The target is a MarR family winged helix-turn-helix transcriptional regulator from Thermodesulfobacteriota.

Target sequence: MKYADGEMLHEFFKAIYGAWKSVEEVEESIHMESGMSRAQKINLAHLISAGPMTVSDLAFKRGVSRQSVQVGVGSMVEQGYVQLIENPRHKKAKLVQVTSHGRELYELSEKAENEIIEKAFPKFAAEDVSNATSLLNMVREKLEKLEPKVLKMRQED

Starting minibinder sequence: ETERERARREKIESYRRLLKKLQKQLAKALSKAGSDPSKKNLRRIMILRKQIKIVTKAIEELEEE

A model of the two together, with the target as the first chain:
């Protein structure tokens, strides 16, 4: 078994960055065609997965400011994607809950995005995509385990 | 009528209610843009048209099953 050397790994990391940059450049138009913004989809995904929660809870899960989420939730209430319901634990902090219309639009938007991606991208062999995905997940997992110790490796001289 | 056929028909009815709501929202957005054709108001129209198209396609696909 041959292991990649440092030069090979460095080029691989550069390739990851380049590929992501290319995907990022088309992502905005994909969201426009699906009828929902990235922020709306992220909010709805959390609410669908975890159930009703406060604006503060949603902001914490997303790692963004409460004020930013408050503005986005207000817009989604106006559009009928979510509603505010009473919070039995806190009478002033309402829970944000996905409406049936919001869930339906989210699910249809996700389906539309998958179709756009399939149509717009060159054909890739499924085996290649599967192997690359597994490799990228392995890299992420290994690097997450190394983060605190990376700076100390330079001390070995 | 099987339980699967009932669920399908109920899904179509739910999408039709959503479609009616989106069409009402589009009519309102068109009226507003007629008096104020700002970039924001025109973008709202574009988004609603895309949502209506997506929901309409979903209904058509279920009716073909």
């Amino acid at each position: 078994m041959k292991y990649a050397d440092g030069e090979m790994l460095h080029e691989f990391f550069k390739a990851i960055y380049g590929a992501w940059k290319s995907v990022e450049e088309v992502e905005e138009s994909i969201h426009m065609e699906s009828g929902m913004s990235r922020a709306q989809k992220i909010n709805l995904a959390h609410l669908i997965s975890a159930g009703p929660m406060t604006v503060s809870d949603l902001a914490f899960k997303r790692g963004v400011s409460r004020q930013s989420v408050q503005v986005g939730v207000g817009s989604m209430v106006e559009q009928g994607y979510v509603q505010l319901i009473e919070n039995p634990r806190h009478k002033k902090a309402k829970l944000v809950q996905v409406t049936s219309h919001g869930r339906e639009l989210y699910e249809l938007s996700e389906k539309a995005e998958n179709e756009i991606i399939e149509k717009a991208f060159p054909k890739f062999a499924a085996e290649d995509v599967s192997n690359a995905t597994s490799l990228l997940n392995m890299v992420r997992e290994k690097l997450e385990k190394l983060e605190p110790k990376v700076l100390k490796m330079r001390q070995e001289d | 009528e099987t339980e699967r056929e009932r669920a399908r028909r109920e899904k179509i009815e739910s999408y039709r209610r959503l479609l009616k709501k989106l069409q009402k929202q589009l009519a309102k957005a068109l009226s507003k843009a007629g008096s104020d054709p700002s970039k924001k108001n025109l973008r709202r129209i574009m988004i609603l048209r895309k949502q209506i198209k997506i929901v309409t396609k979903a209904i058509e696909e279920l009716e073909e099953e």

All structures and binding effects described here are computed predictions, not measurements.

The first mutant carries Lys50Asn in the binder's second helix, where the lysine lies against target Met32 and forms a salt bridge with target Glu33. The replacement is predicted to boost binding, and this mutant becomes the incumbent, the best design so far. Asn50 hydrogen-bonds to the Met32 backbone and rests against Glu33, while binder Ile47 gains contact with target Met32 and Gly35. A short polar side chain may let the helix settle closer.

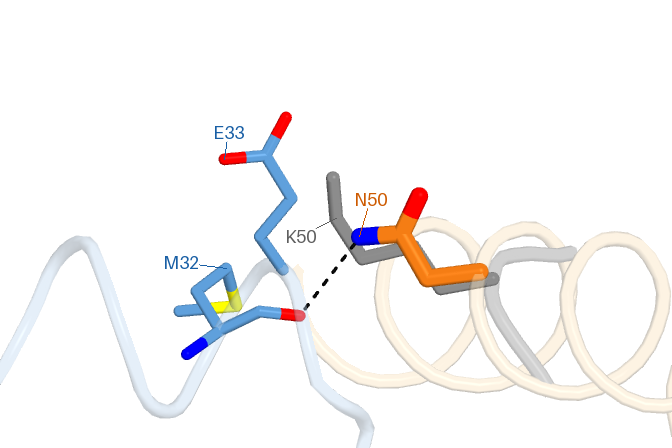
Lys50Asn beside target Met32 and Glu33, with the old side chain gray, the new one orange and target residues blue. These views use one predicted model apiece and draw its polar contacts as dashes; the text follows the consensus of the predictions, so the two can differ.

Next comes Val55Ile + Ala58Gly, both in the second helix. Val55 grazes target Leu105 and Leu108, and Ala58 sits against Leu108. Together the replacements are predicted to diminish binding. Ile55 presses on Leu108 but Gly58 hardly reaches it, and binder Ile54 trades target Ser34 and Ala112 for Ser109. Added bulk or glycine's poor helix propensity could be responsible; this mutant cannot separate them.

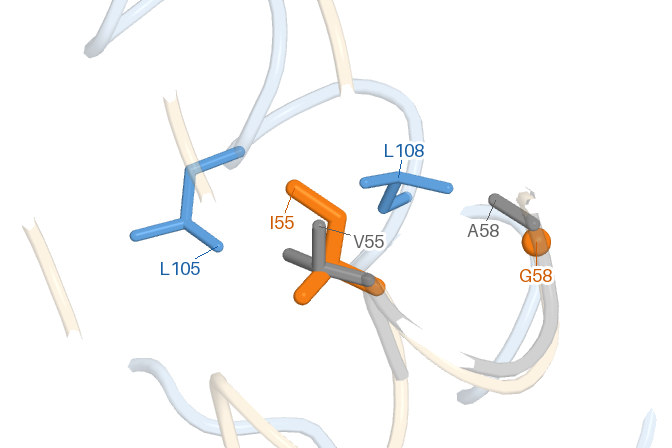
Val55Ile + Ala58Gly, with target Leu105 and Leu108.

Gln51Val changes a second-helix residue that hydrogen-bonds to target Tyr81 and the Gly35 backbone and also touches Leu105. Predicted binding is greatly diminished. The mutant has no reliable modelled placement, so its contacts cannot be read. Valine is short and nonpolar, and presumably cannot link these separate parts of the target as glutamine does.

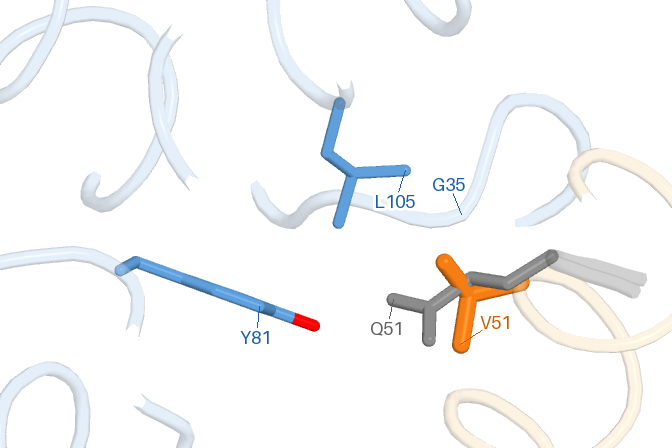
Gln51Val, with target Gly35, Tyr81 and Leu105.

Lys57Glu reverses the charge of a second-helix residue that forms a salt bridge with target Glu115. This is expected to diminish binding. Glu57 finds no lasting partner, and the lost attraction is the likely cause.

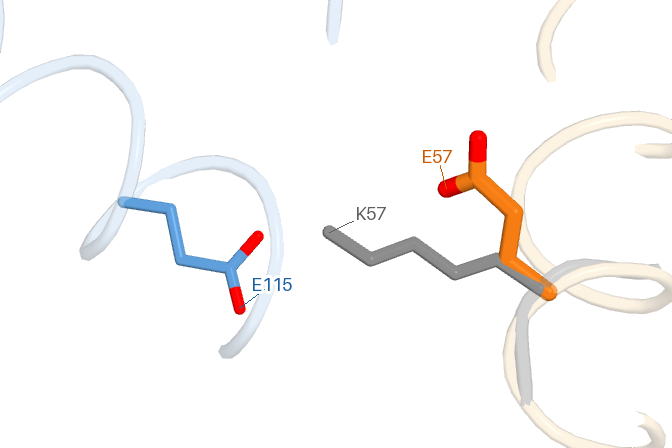
Lys57Glu, with target Glu115.

Met46Ala shortens a second-helix side chain that rests on target Met32. Predicted binding is essentially unchanged, and the incumbent stays. Alanine only brushes Met32, which suggests that the methionine's contact contributes little.

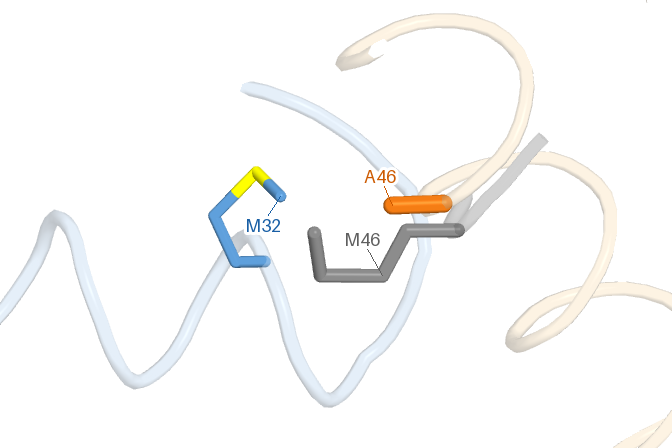
Met46Ala, with target Met32.

Lys57Tyr puts an aromatic ring in place of the lysine paired with target Glu115. The mutant is predicted to bind less well. Tyr57 makes no persistent contact. Since a neutral residue and an acidic one both fall short, the positive charge itself appears to matter.

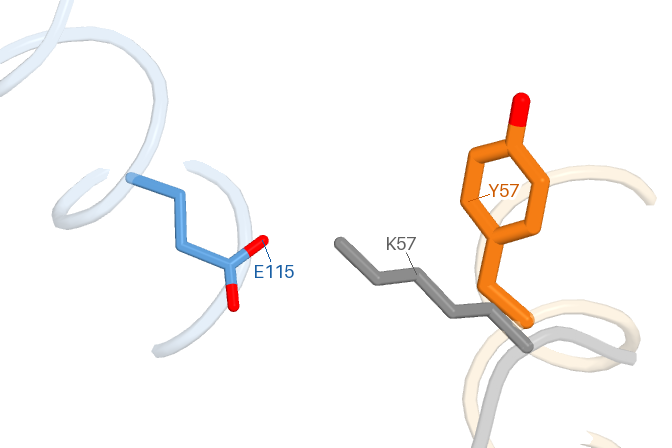
Lys57Tyr, with target Glu115.

Val55Ile now appears alone, enlarging the valine that lightly touches target Leu105 and Leu108. It is predicted to diminish binding. Ile55 gains firmer contact with Leu108, but binder Ala58 loses its own, as though the extra carbon props the helix away. The earlier glycine is therefore not needed to produce a loss.

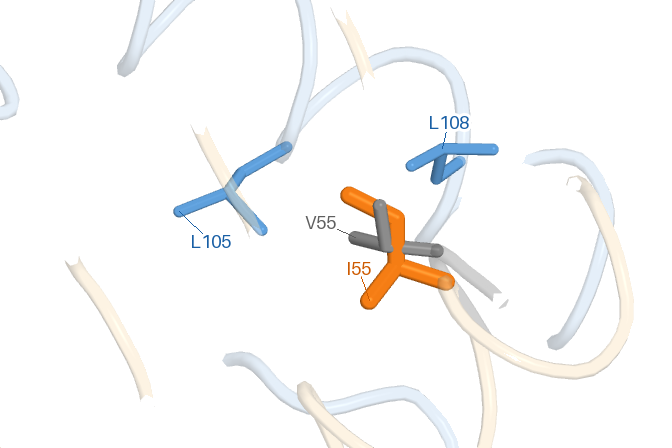
Val55Ile, with target Leu105 and Leu108.

In the binder's first helix, Lys21Met replaces a lysine lying against target His101. A boost in binding is predicted, making this the new incumbent. Met21 touches the same histidine, so the contacts alone do not explain the gain. An uncharged chain of similar length may be easier to bury against the ring.

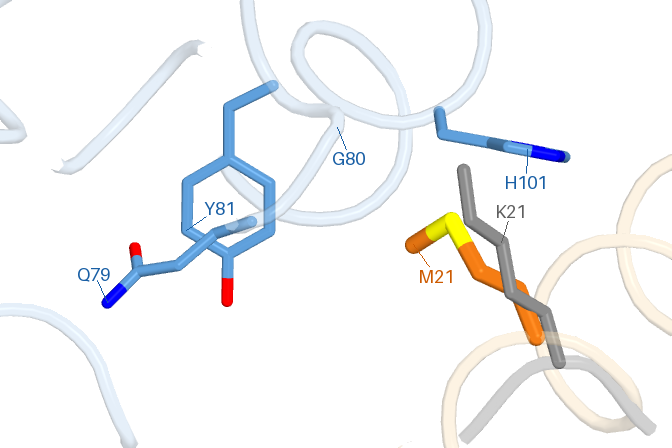
Lys21Met, with target Gln79, Gly80, Tyr81 and His101.

Leu18Ile swaps one isomer for another at a first-helix position touching target His101 and Leu105. The replacement is predicted to diminish binding sharply. Ile18 keeps His101 but meets target Glu104 instead of Leu105. Branching nearer the backbone probably spoils the fit, exchanging a hydrophobic partner for a charged one.

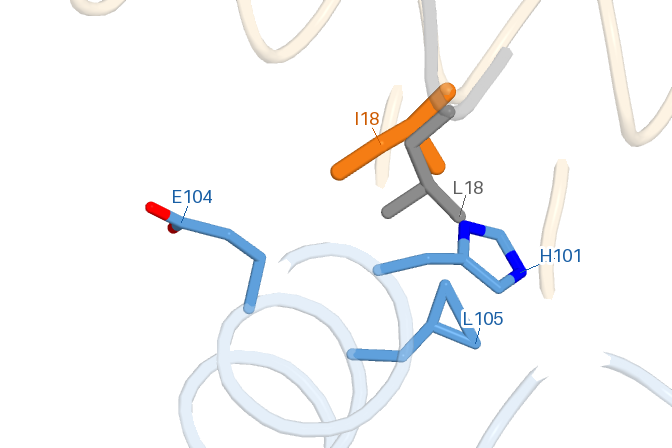
Leu18Ile, with target His101, Glu104 and Leu105.

Glu13Ala removes a charge from a first-helix position with no stable contact with the target. It makes no appreciable difference to predicted binding and is not kept. Alanine also stays clear of the target, consistent with a position outside the interface.

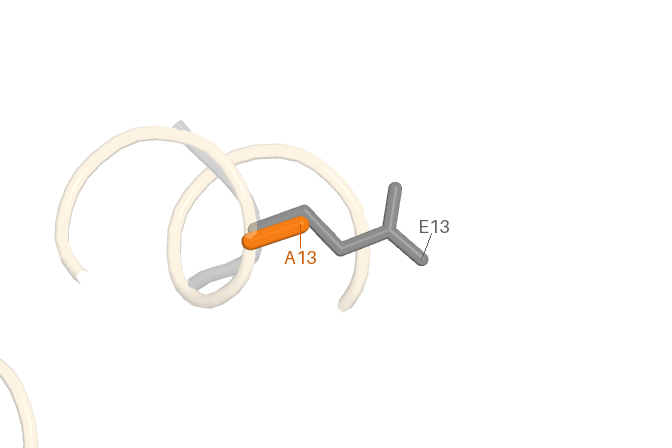
Glu13Ala, with no target residue near enough to draw.

Lys40Glu reverses a charge in the second helix, again at a residue without a regular target partner. Computed binding holds level, so the incumbent remains. Glu40 finds no partner either, and charge seems to matter little this far from the target.

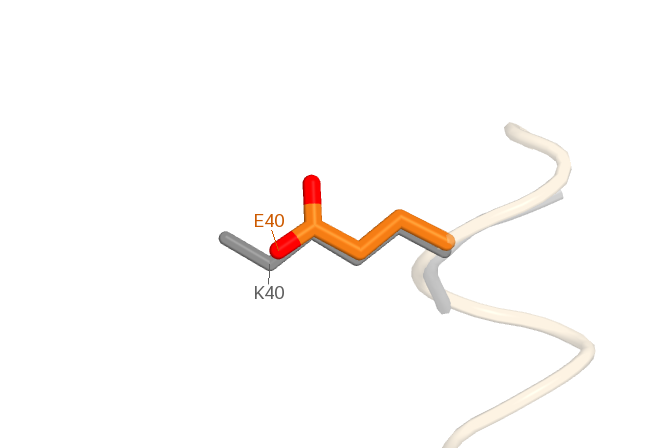
Lys40Glu, with no target residue within drawing range.

Ser14Asp alters the first-helix serine that hydrogen-bonds to target Glu104. The prediction is for diminished binding. Asp14 places a negative charge beside that glutamate, probably turning an attraction into a repulsion. A firmer contact between binder Val55 and target Leu108 does not compensate.

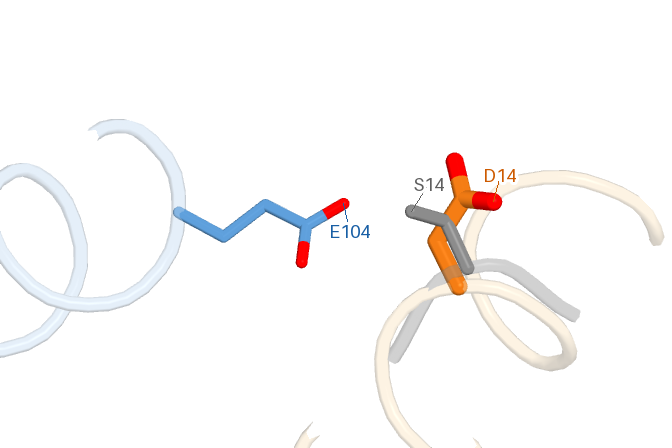
Ser14Asp, with target Glu104.

Val55Ile returns, this time on the incumbent containing Met21, where the valine still skims target Leu105 and Leu108. Once more it is predicted to diminish binding. Ile55 again engages Leu108 while binder Ala58 loses it, supporting the inference that there is little spare room here.

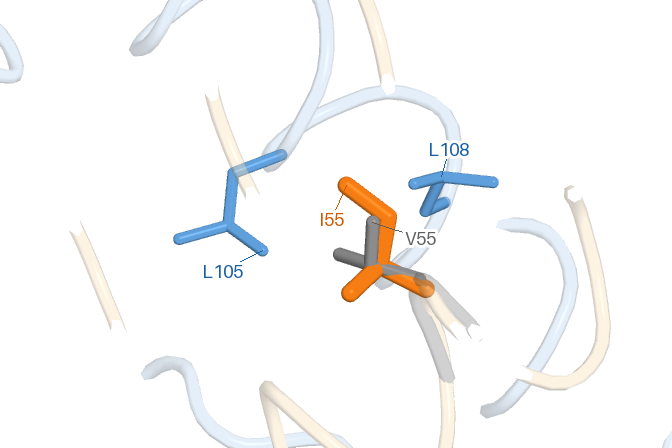
Val55Ile, with target Leu105 and Leu108.

Arg44Leu replaces a second-helix arginine that lies along target Gln79. Binding is expected to weaken. Leu44 scarcely reaches Gln79, and binder Leu18 loses contact with target Leu105. Arginine's length and polar tip may suit the glutamine better and help steady the binder's position.

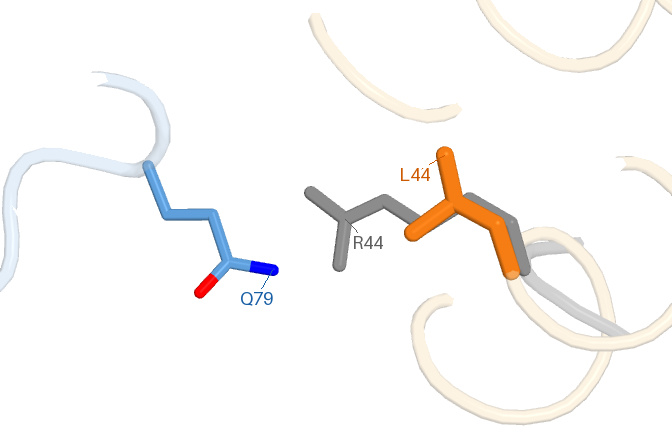
Arg44Leu, with target Gln79.

Near the end of the second helix, Glu61Trp replaces the salt-bridge partner of target Lys111. This mutant has diminished predicted binding. Despite its size, tryptophan makes no sustained contact, so an ion pair is apparently given up for nothing.

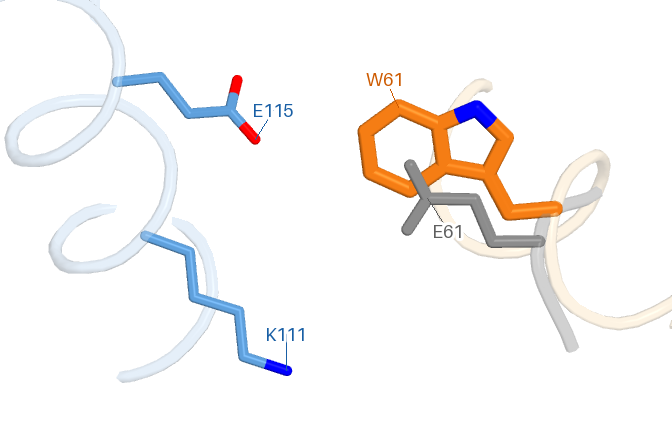
Glu61Trp, with target Lys111 and Glu115.

Ile47Thr puts a smaller, more polar residue at a second-helix position touching target Met32 and Gly35. The computed effect is negligible, and isoleucine is retained. Thr47 keeps Gly35 but loses Met32. As at position 46, an individual nonpolar contact with Met32 seems dispensable.

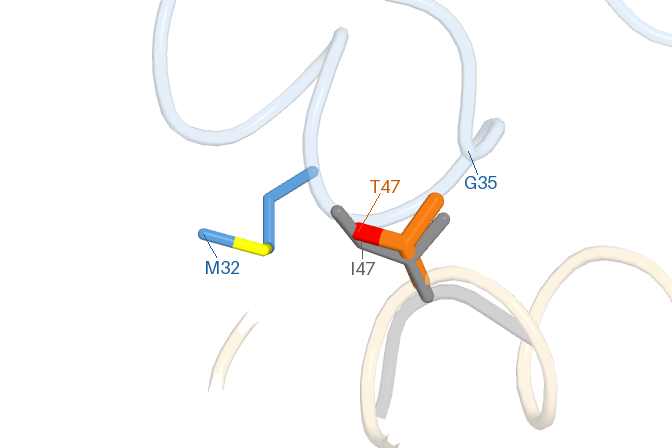
Ile47Thr, with target Met32 and Gly35.

Tyr15Gly removes a first-helix ring that covers target Glu104 and Leu108. The replacement is predicted to diminish binding. The Gly15 backbone hydrogen-bonds to Glu104, which binder Leu18 now also touches. These contacts probably cannot repay the lost coverage of Leu108, and glycine may loosen the helix as well.

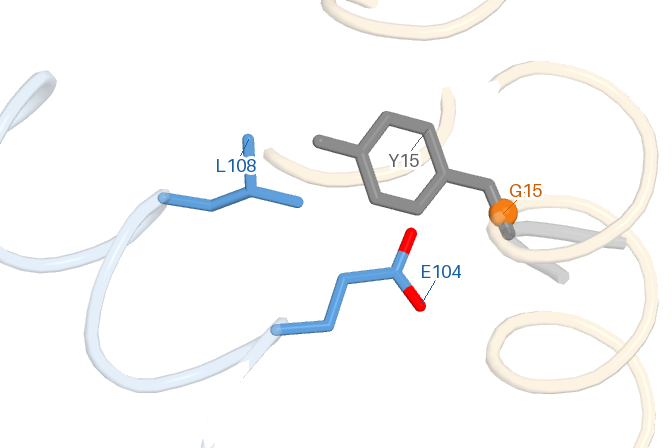
Tyr15Gly, with target Glu104 and Leu108.

Met21Tyr + Ile54His changes both helices. Met21 rests on target His101, while Ile54 touches target Ser34, Leu108 and Ala112. The pair is predicted to boost binding and becomes the incumbent. Tyr21 keeps His101 and hydrogen-bonds to the target's Gln79 backbone, a bond that binder Gln25 gives up. His54 keeps Ser34 and Ala112 and hydrogen-bonds to the target's Glu33 backbone, though it and binder Ala58 lose Leu108.

Elsewhere, binder Lys11 and Lys53 form salt bridges with target Glu107 and Glu33, respectively, and binder Leu22 meets target Leu105. Rings that combine surface contact with hydrogen bonding plausibly suit both sites, but neither replacement is tested alone, so neither can take the credit.

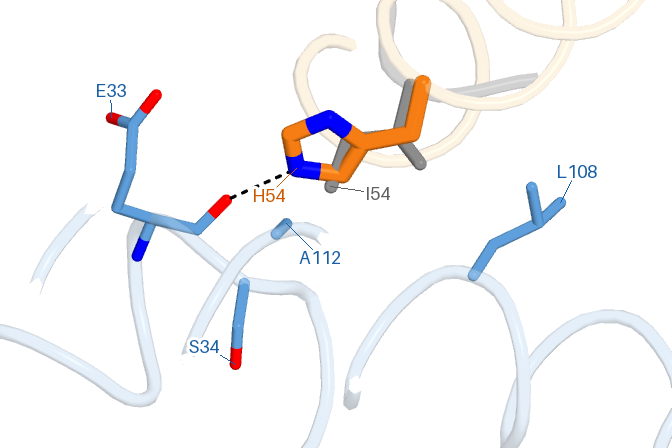
Ile54His, with target Glu33, Ser34, Leu108 and Ala112.

This last mutant is the best design overall, differing from the start by Lys21Tyr + Lys50Asn + Ile54His. It is predicted to bind far better than the starting minibinder, and its interface is modelled with confidence.

Final sequence: ETERERARREKIESYRRLLKYLQKQLAKALSKAGSDPSKKNLRRIMILRNQIKHVTKAIEELEEE

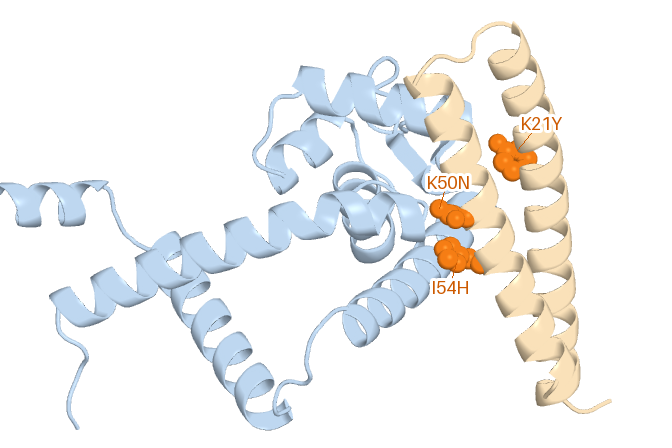
The final complex, with the target pale blue, the binder pale orange and side chains that differ from the start as orange spheres.

Against this target, the predictions favor a closely fitted nonpolar center around its His101, Leu105 and Leu108. The binder supplies it with leucine at 18, a large ring at 15, the compact valine at 55 and an uncharged residue at 21. Beside that center, they favor hydrogen bonds to the target's backbone: above all from binder Gln51, which links target Gly35 and Tyr81, and also from Asn50 and, as a pair, Tyr21 and His54. Around the rim, they favor binder Ser14 at target Glu104, Arg44 at target Gln79, Lys57 at target Glu115 and Glu61 at target Lys111.

Binder positions 13, 40, 46 and 47 tolerate the replacements tried. The changes to avoid, on these predictions, are isoleucine at 18 or 55, glycine at 15, leucine at 44, an acidic residue facing a target glutamate, and the loss of the salt bridges at 57 or 61 or the hydrogen bonds at 51.